Substitutions in an antibody Fv against a bacterial acyl-CoA dehydrogenase

The acyl-CoA dehydrogenase target: MDESDRVGEEGMGFLNVMYNFEMERLINAARSTGFAECAFEDAARYANQRIAFGKPIGHNQMIQEKLALMAIKIENMRNMVLKVAWQADREESLRTSAALAKLYCARTAMEVIDDAIQIMGGLGYTDEARVSRFWRDVRCERIGGGTDEIMIYVAGRQILKDYQNK

The starting Fv: VH: QVQLVESGGGVVQPGRSLRLSCAASGFTFSSFEMHWVRQAPGKGLEWVALIEQDGSKSYYSDSVKGRFTISRDNSKNTLYLQLKSLRPDDTAVYYCVGTFHDQYDEPLQHWGQGTLVTVSS VL: DIQMTQSPSSLSASIGDRVTITCRASRHVRSFVNWYQHKPGRAPKLLIYEANDLAAGVPSRFSGSGSGTDFTFTISSLQPEDFATYYCQQSYYKRRAFGGGTKVDIK

In silico complex, binder last:
């Protein structure tokens, strides 16, 4: 019986888990980054359009700070994804880098999307906008291809092994 | 349990072609990354080629790139190596090697007995 | 392709001796170096994987160490069945590479 024939498997297909972990983790990291980028764009456009106290809310320094920190996070997510993709092109092992990228991008995308929701909810309101769906989608990405705990184990074990003999 | 049996070796003239086969049993073939490794007489081990589990990507050593083609038929549990434009320095025992890739371990784990290819005039 | 430089190419040793073999990668390979034993007429046998982990059923007199580019393989007390050729091999890159081998002969 082929291991890939399992029906109703939780998360990724069993065969994908056994031999394609690194590429699946890279894809998950890239998808999480994309959701964060879309949420950031929506929040930035909203901040330029929504008027409070006679001017766009984007003129509020607290809104500006959120947008700046979100931008930093997105740059870091992109760079991790691109580094892993570059390593794949060089035919290098992706074991550690893909685990780190998936862990970081999935967690950090939720932070960016949460801040986008806060900006677009204005006075604390949340609606059924696409930004809320992005948060849910990224939460699923944290399960697929291995949980955060598995990513931490995969990377942590390799990091310790890299330094165990020195 | 894991068994890999190579066949198709023999004596051939330079410039000719030969096809090696490796019959796999005792495991789920499509879960294994498959390799060919060779050893020329009096020489060390030389990695030749690999093919990924689903057959979608193949990689070759510089010494055989463009001349050898690795392939697999997962429905028949069989690995192949097509050797073209053979040279005397391709004379070697050719090993079929399987690697069950879990996310932490990629050594060349399971070896066949080898099949001898002799390229001589 | 990446080069694995193994030394010495041969050595002579007595039963009970400590044997040390080294391997240098031309590029950084983290801990992705494996060690194999090869006897004439037999398939190679995996002894050590990921620099320092023993394969199943391998006696504890075999050990490995190193990371990055420099790796060491040790037999703590040579036994009669240990006379063989030993190879290092990197698996950090998809295209694998073996060292040139070290033949361990009885003195």

Binder residues are labelled VH or VL, and unlabelled residues belong to the target. Numbering is sequential along each chain rather than by an antibody scheme. All structures and binding outcomes here are computed, not measured.

The site is largely helical and rich in charge. At the start, VL meets the loop at E91, E92 and S93 and a helix bearing R157, K161 and D162. VH reaches M18, Y19 and R25, and both chains contact R95. The starting Fv is the first working design, meaning the best so far.

1. If VH Q103D, VH Y104R and VL S31A are applied, predicted binding falls sharply. In the working design, VH Q103 hydrogen-bonds to R25, VH Y104 rests against Y153 and V154, and VL S31 touches K161. The variant cannot be placed reliably, so which contacts suffer is unknown.

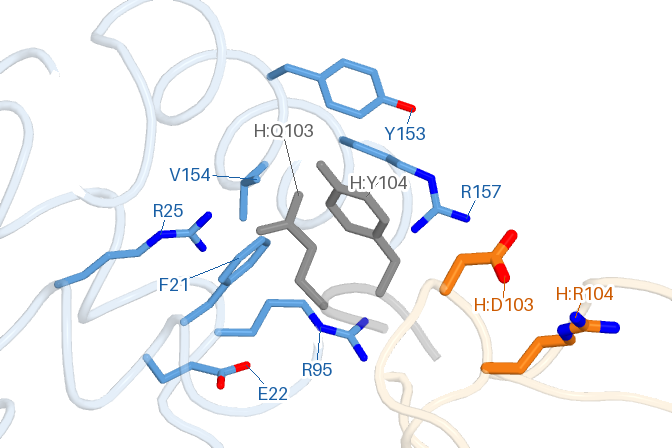
VH Q103D and VH Y104R on the earlier pose near R25, R95 and Y153, with old side chains gray, new ones orange and target residues blue. These views use one predicted model apiece and draw its polar contacts as dashes; the text counts only contacts that most of the models share.

2. The VH E52M, VH T99I and VH Y104R variant is predicted to bind far more weakly than the working design. No dependable pose emerges. Only the tyrosine had steady target contacts, but the other substitutions could alter loop shape.

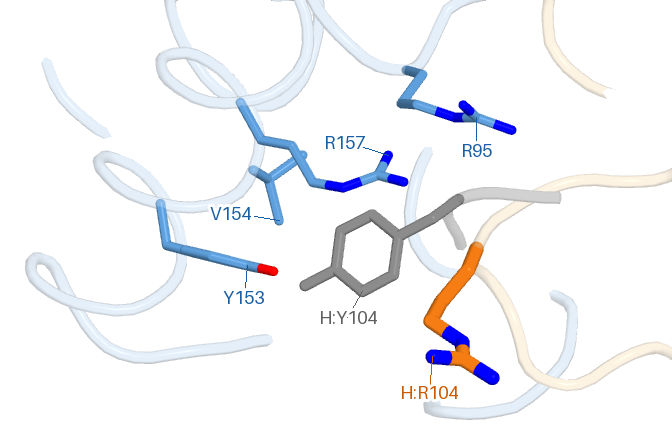
VH Y104R on the earlier pose, near R95, Y153, V154 and R157.

3. With VH Y104H, VL S31A and VL E50R in place, modelled engagement is far worse. VL E50 forms salt bridges with R95 and R157, so arginine would face like charges there. Repulsion is plausible, though the variant has no settled pose to confirm it.

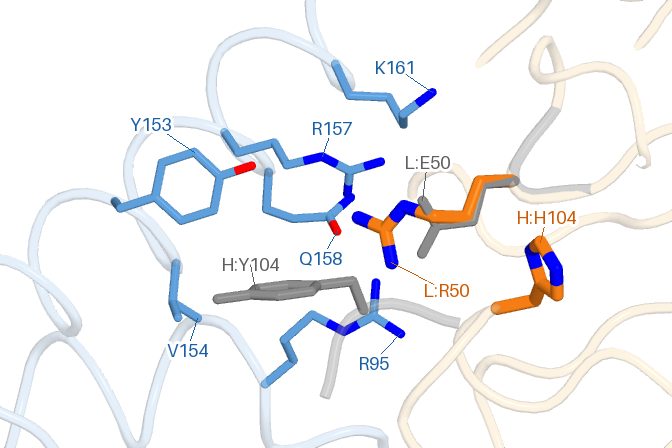
VL E50R and VH Y104H on the earlier pose, near R95, Y153, R157 and K161.

4. Engineered into the working design, VH F100W and VL R27Y greatly loosen predicted binding. VH F100 lies against M18, where tryptophan may be too bulky. Removing the like-charge pairing of VL R27 with R90 looks helpful, yet the combination yields no trustworthy pose.

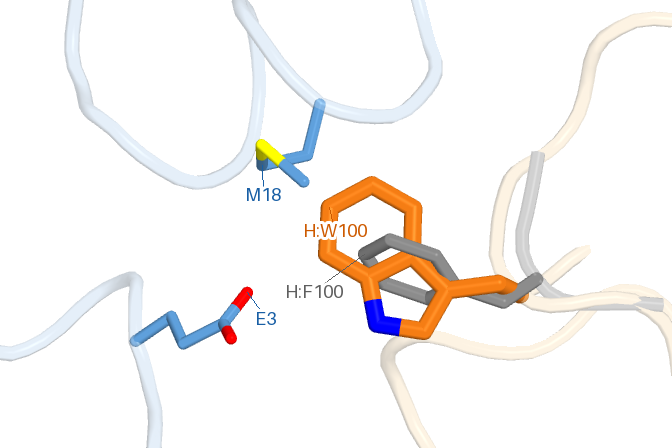
VH F100W on the earlier pose, near E3 and M18.

5. After VH Q53A and VL R30Q, computed affinity is much lower. Alanine shortens a side chain that rests on Y19, and neutral glutamine cannot keep the salt bridge from VL R30 to D162. Either loss could matter, and the new arrangement is uncertain.

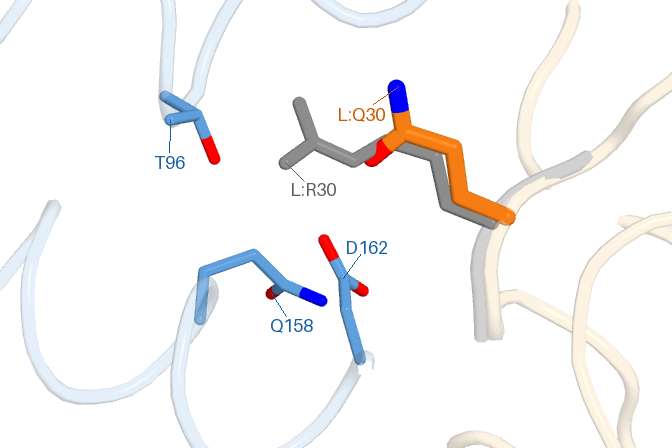
VL R30Q on the earlier pose, near T96, Q158 and D162.

6. If VH Q53W, VH H101Y and VL Y92L are applied, binding is expected to drop steeply. Both VH positions touch Y19, which larger rings might crowd, and leucine lacks the hydroxyl that VL Y92 offers E92. Without a reliable pose, these remain inferences.

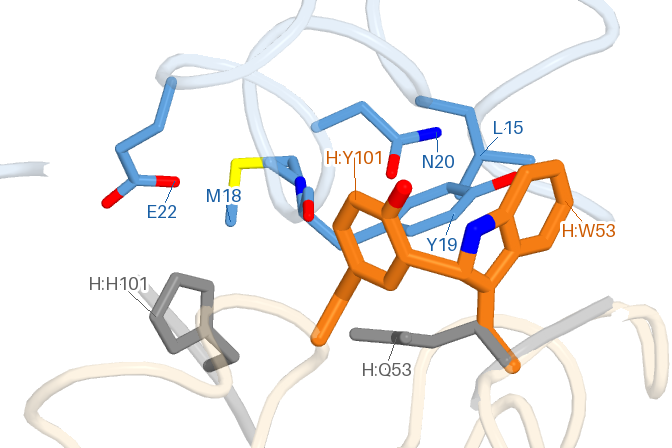
VH H101Y and VH Q53W on the earlier pose, near M18, Y19 and N20.

7. The VH Y59Q and VL K94E variant is a much weaker predicted binder. Both original residues lie against E91, and VL K94 also bonds to it backbone to backbone. Glutamate could keep that bond but would put acid beside acid, perhaps explaining why no clear pose forms.

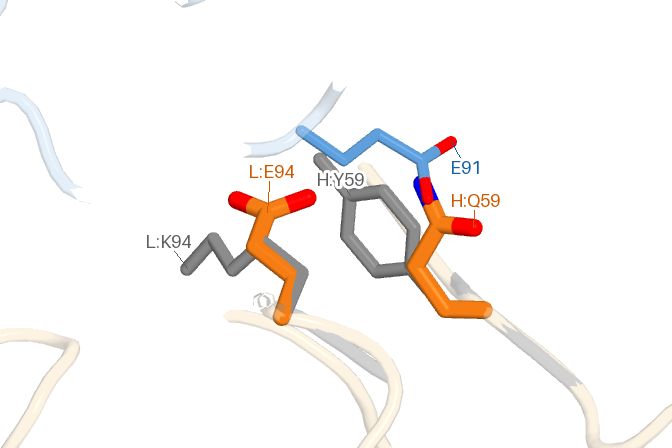
VL K94E and VH Y59Q on the earlier pose, beside E91.

8. With VH S31Y, VH D54L and VL S31G in place, the target is predicted to be engaged far less well. Beforehand, VH S31 has no steady contact, VH D54 grazes Y19 and VL S31 meets K161. These modest contacts do not explain the loss, and the variant's placement is unresolved.

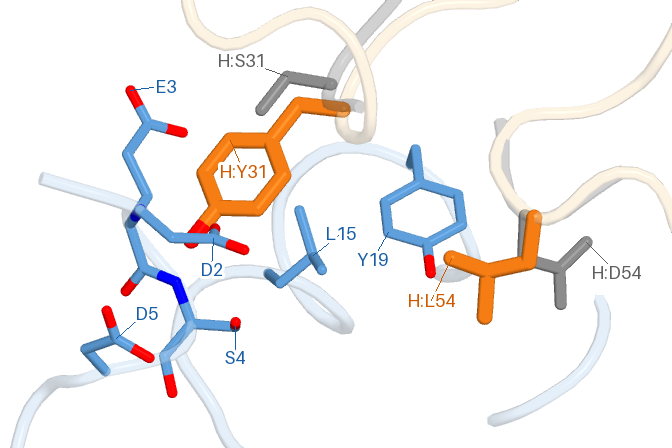
VH S31Y and VH D54L on the earlier pose, near E3, L15 and Y19.

9. Built into the working design, VH D54G and VH Y59E loosen modelled binding severely. Glycine may make CDR-H2 more flexible, while glutamate replaces a ring against E91 with a like charge. No convincing pose is available to test either idea.

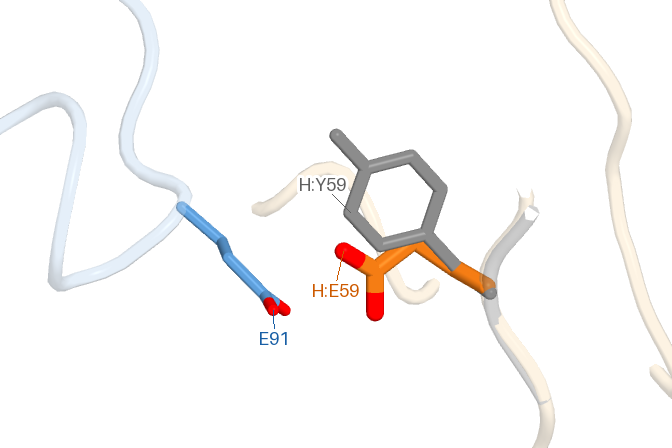
VH Y59E on the earlier pose, beside E91.

10. After VH Y104T and VL N52K, predicted affinity is far lower. Threonine probably cannot cover Y153 and V154 as tyrosine does, and lysine turns a hydrogen-bond partner of K161 into a like charge. The variant's pose is unreliable, and the starting Fv remains the working design.

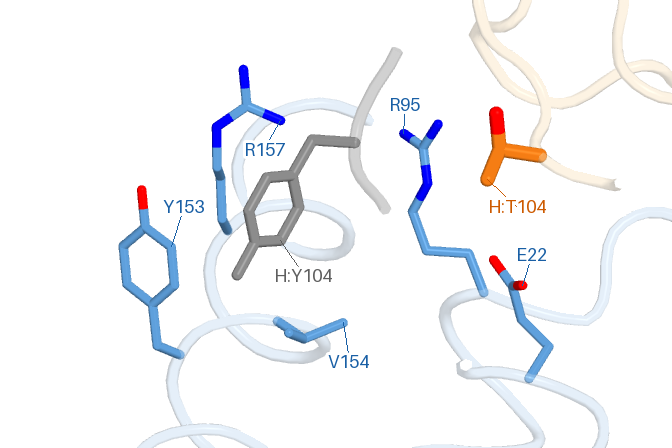
VH Y104T on the earlier pose, near R95, Y153 and V154.

11. If VH D102R, VH Y104R and VL S31A are applied, predicted binding goes up, and all three are carried forward. The pose shifts. Whereas tyrosine lay on Y153 and V154, VH R104 forms a salt bridge with E22, hydrogen-bonds to the A88 backbone and lies against S93 and L94. VH R102 brushes M18, as the aspartate did, along with nearby residues. VL A31 keeps the K161 contact, and unchanged VH D105 gains a hydrogen bond to S93. Trial 1 shares two of these substitutions but has VH Q103D instead of VH D102R, suggesting that their value depends on the neighbouring CDR-H3 residues.

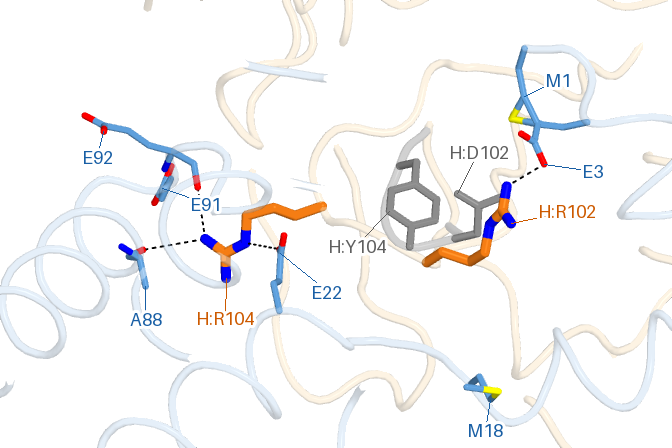
VH Y104R and VH D102R near M18, E22 and A88, with the old binder laid onto the new pose.

12. The VH F100K and VH Q103D variant is a stronger predicted binder and becomes the working design. VH Q103 rests against R95 in the shifted pose, and aspartate adds a salt bridge there despite sitting near acidic E22. VH F100, by now against L15 and N16, gives way to a lysine that only skims S4. The bridge may drive the gain, but neither substitution is tested alone. VH Q103D also features in the loss in trial 1, so any benefit probably depends on context.

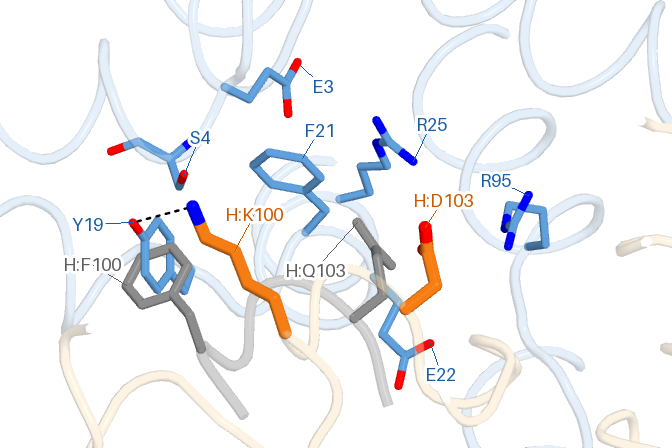
VH Q103D and VH F100K near S4, E22 and R95.

13. With VH E52M, VH H101I and VH L108E in place, modelled engagement is about the same, and the working design stays. VH M52 picks up a faint contact with N20, VH I101 grazes F21 and R95 instead of N20, and VH position 108 still has no steady partner. The pose moves: VH D103 leaves both R95 and the repulsive E22 for I150, while VH R104 gains Y153. Gains and losses may cancel.

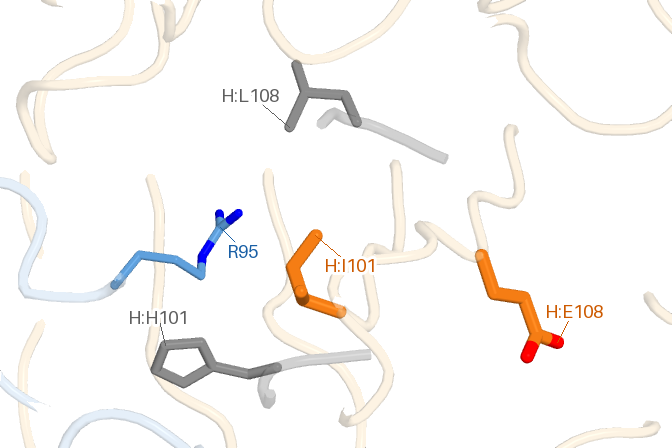
VH H101I and VH L108E shown with R95, with the old binder laid onto the new pose.

14. Introduced into the working design, VH H101I and VH E106P greatly loosen predicted binding and are not kept. Isoleucine settles on Y19, and proline gives up a faint contact with R95. As the pose shifts, VH R104 loses its hold on A88 and its backbone hydrogen bond to E22, although VL gains packing against D162 and N165. Since VH H101I is tolerated in trial 13, proline distorting CDR-H3 is a reasonable, unproven explanation.

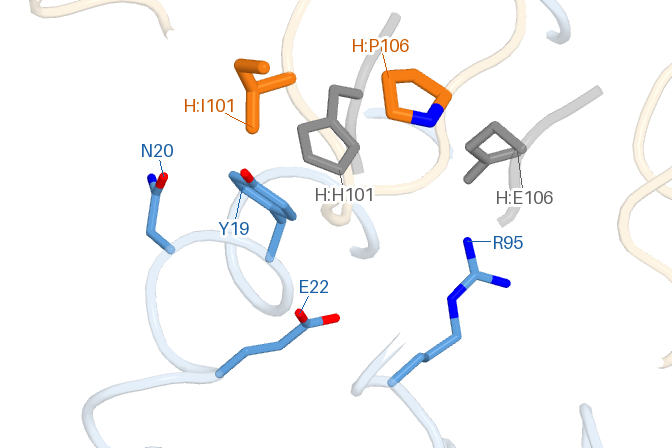
VH H101I and VH E106P near Y19, N20, E22 and R95.

The best design overall comes from trial 12 and carries VH F100K, VH D102R, VH Q103D, VH Y104R and VL S31A. It is predicted to bind far better than the start, with moderate confidence in its interface.

Its sequence: VH: QVQLVESGGGVVQPGRSLRLSCAASGFTFSSFEMHWVRQAPGKGLEWVALIEQDGSKSYYSDSVKGRFTISRDNSKNTLYLQLKSLRPDDTAVYYCVGTKHRDRDEPLQHWGQGTLVTVSS VL: DIQMTQSPSSLSASIGDRVTITCRASRHVRAFVNWYQHKPGRAPKLLIYEANDLAAGVPSRFSGSGSGTDFTFTISSLQPEDFATYYCQQSYYKRRAFGGGTKVDIK

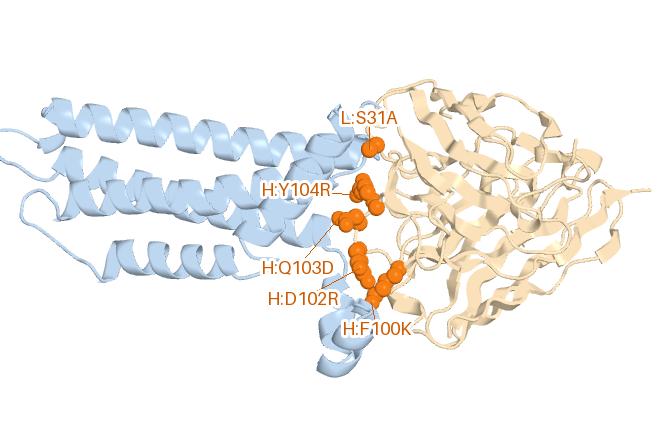
The final complex, with the target pale blue, the binder pale orange and side chains that differ from the start as orange spheres.

The predictions favor a CDR-H3 that matches the site's mixed charges: arginine at VH 104 for E22 and the A88 backbone, and aspartates at VH 103 and VH 105 for R95. VH R102 bonds to F21 through its backbone, and VH R104 appears in an improved design only alongside it.

They also favor keeping the partners that persist from the start. Acidic VL E50 and VL D53 serve the basic patch of R95, R157 and K161, helped by polar VL N52. Basic VL R30 and VL R95 pair with D162 and E91, respectively. Aromatic VL F32, VL Y92, VL Y93 and VH Y59 cover the loop from E91 to S93.

Avoid positive charge at VL 50 or VL 52, negative charge beside E91, and proline at VH 106. Each of these cautions is inferred from substitutions made in combination.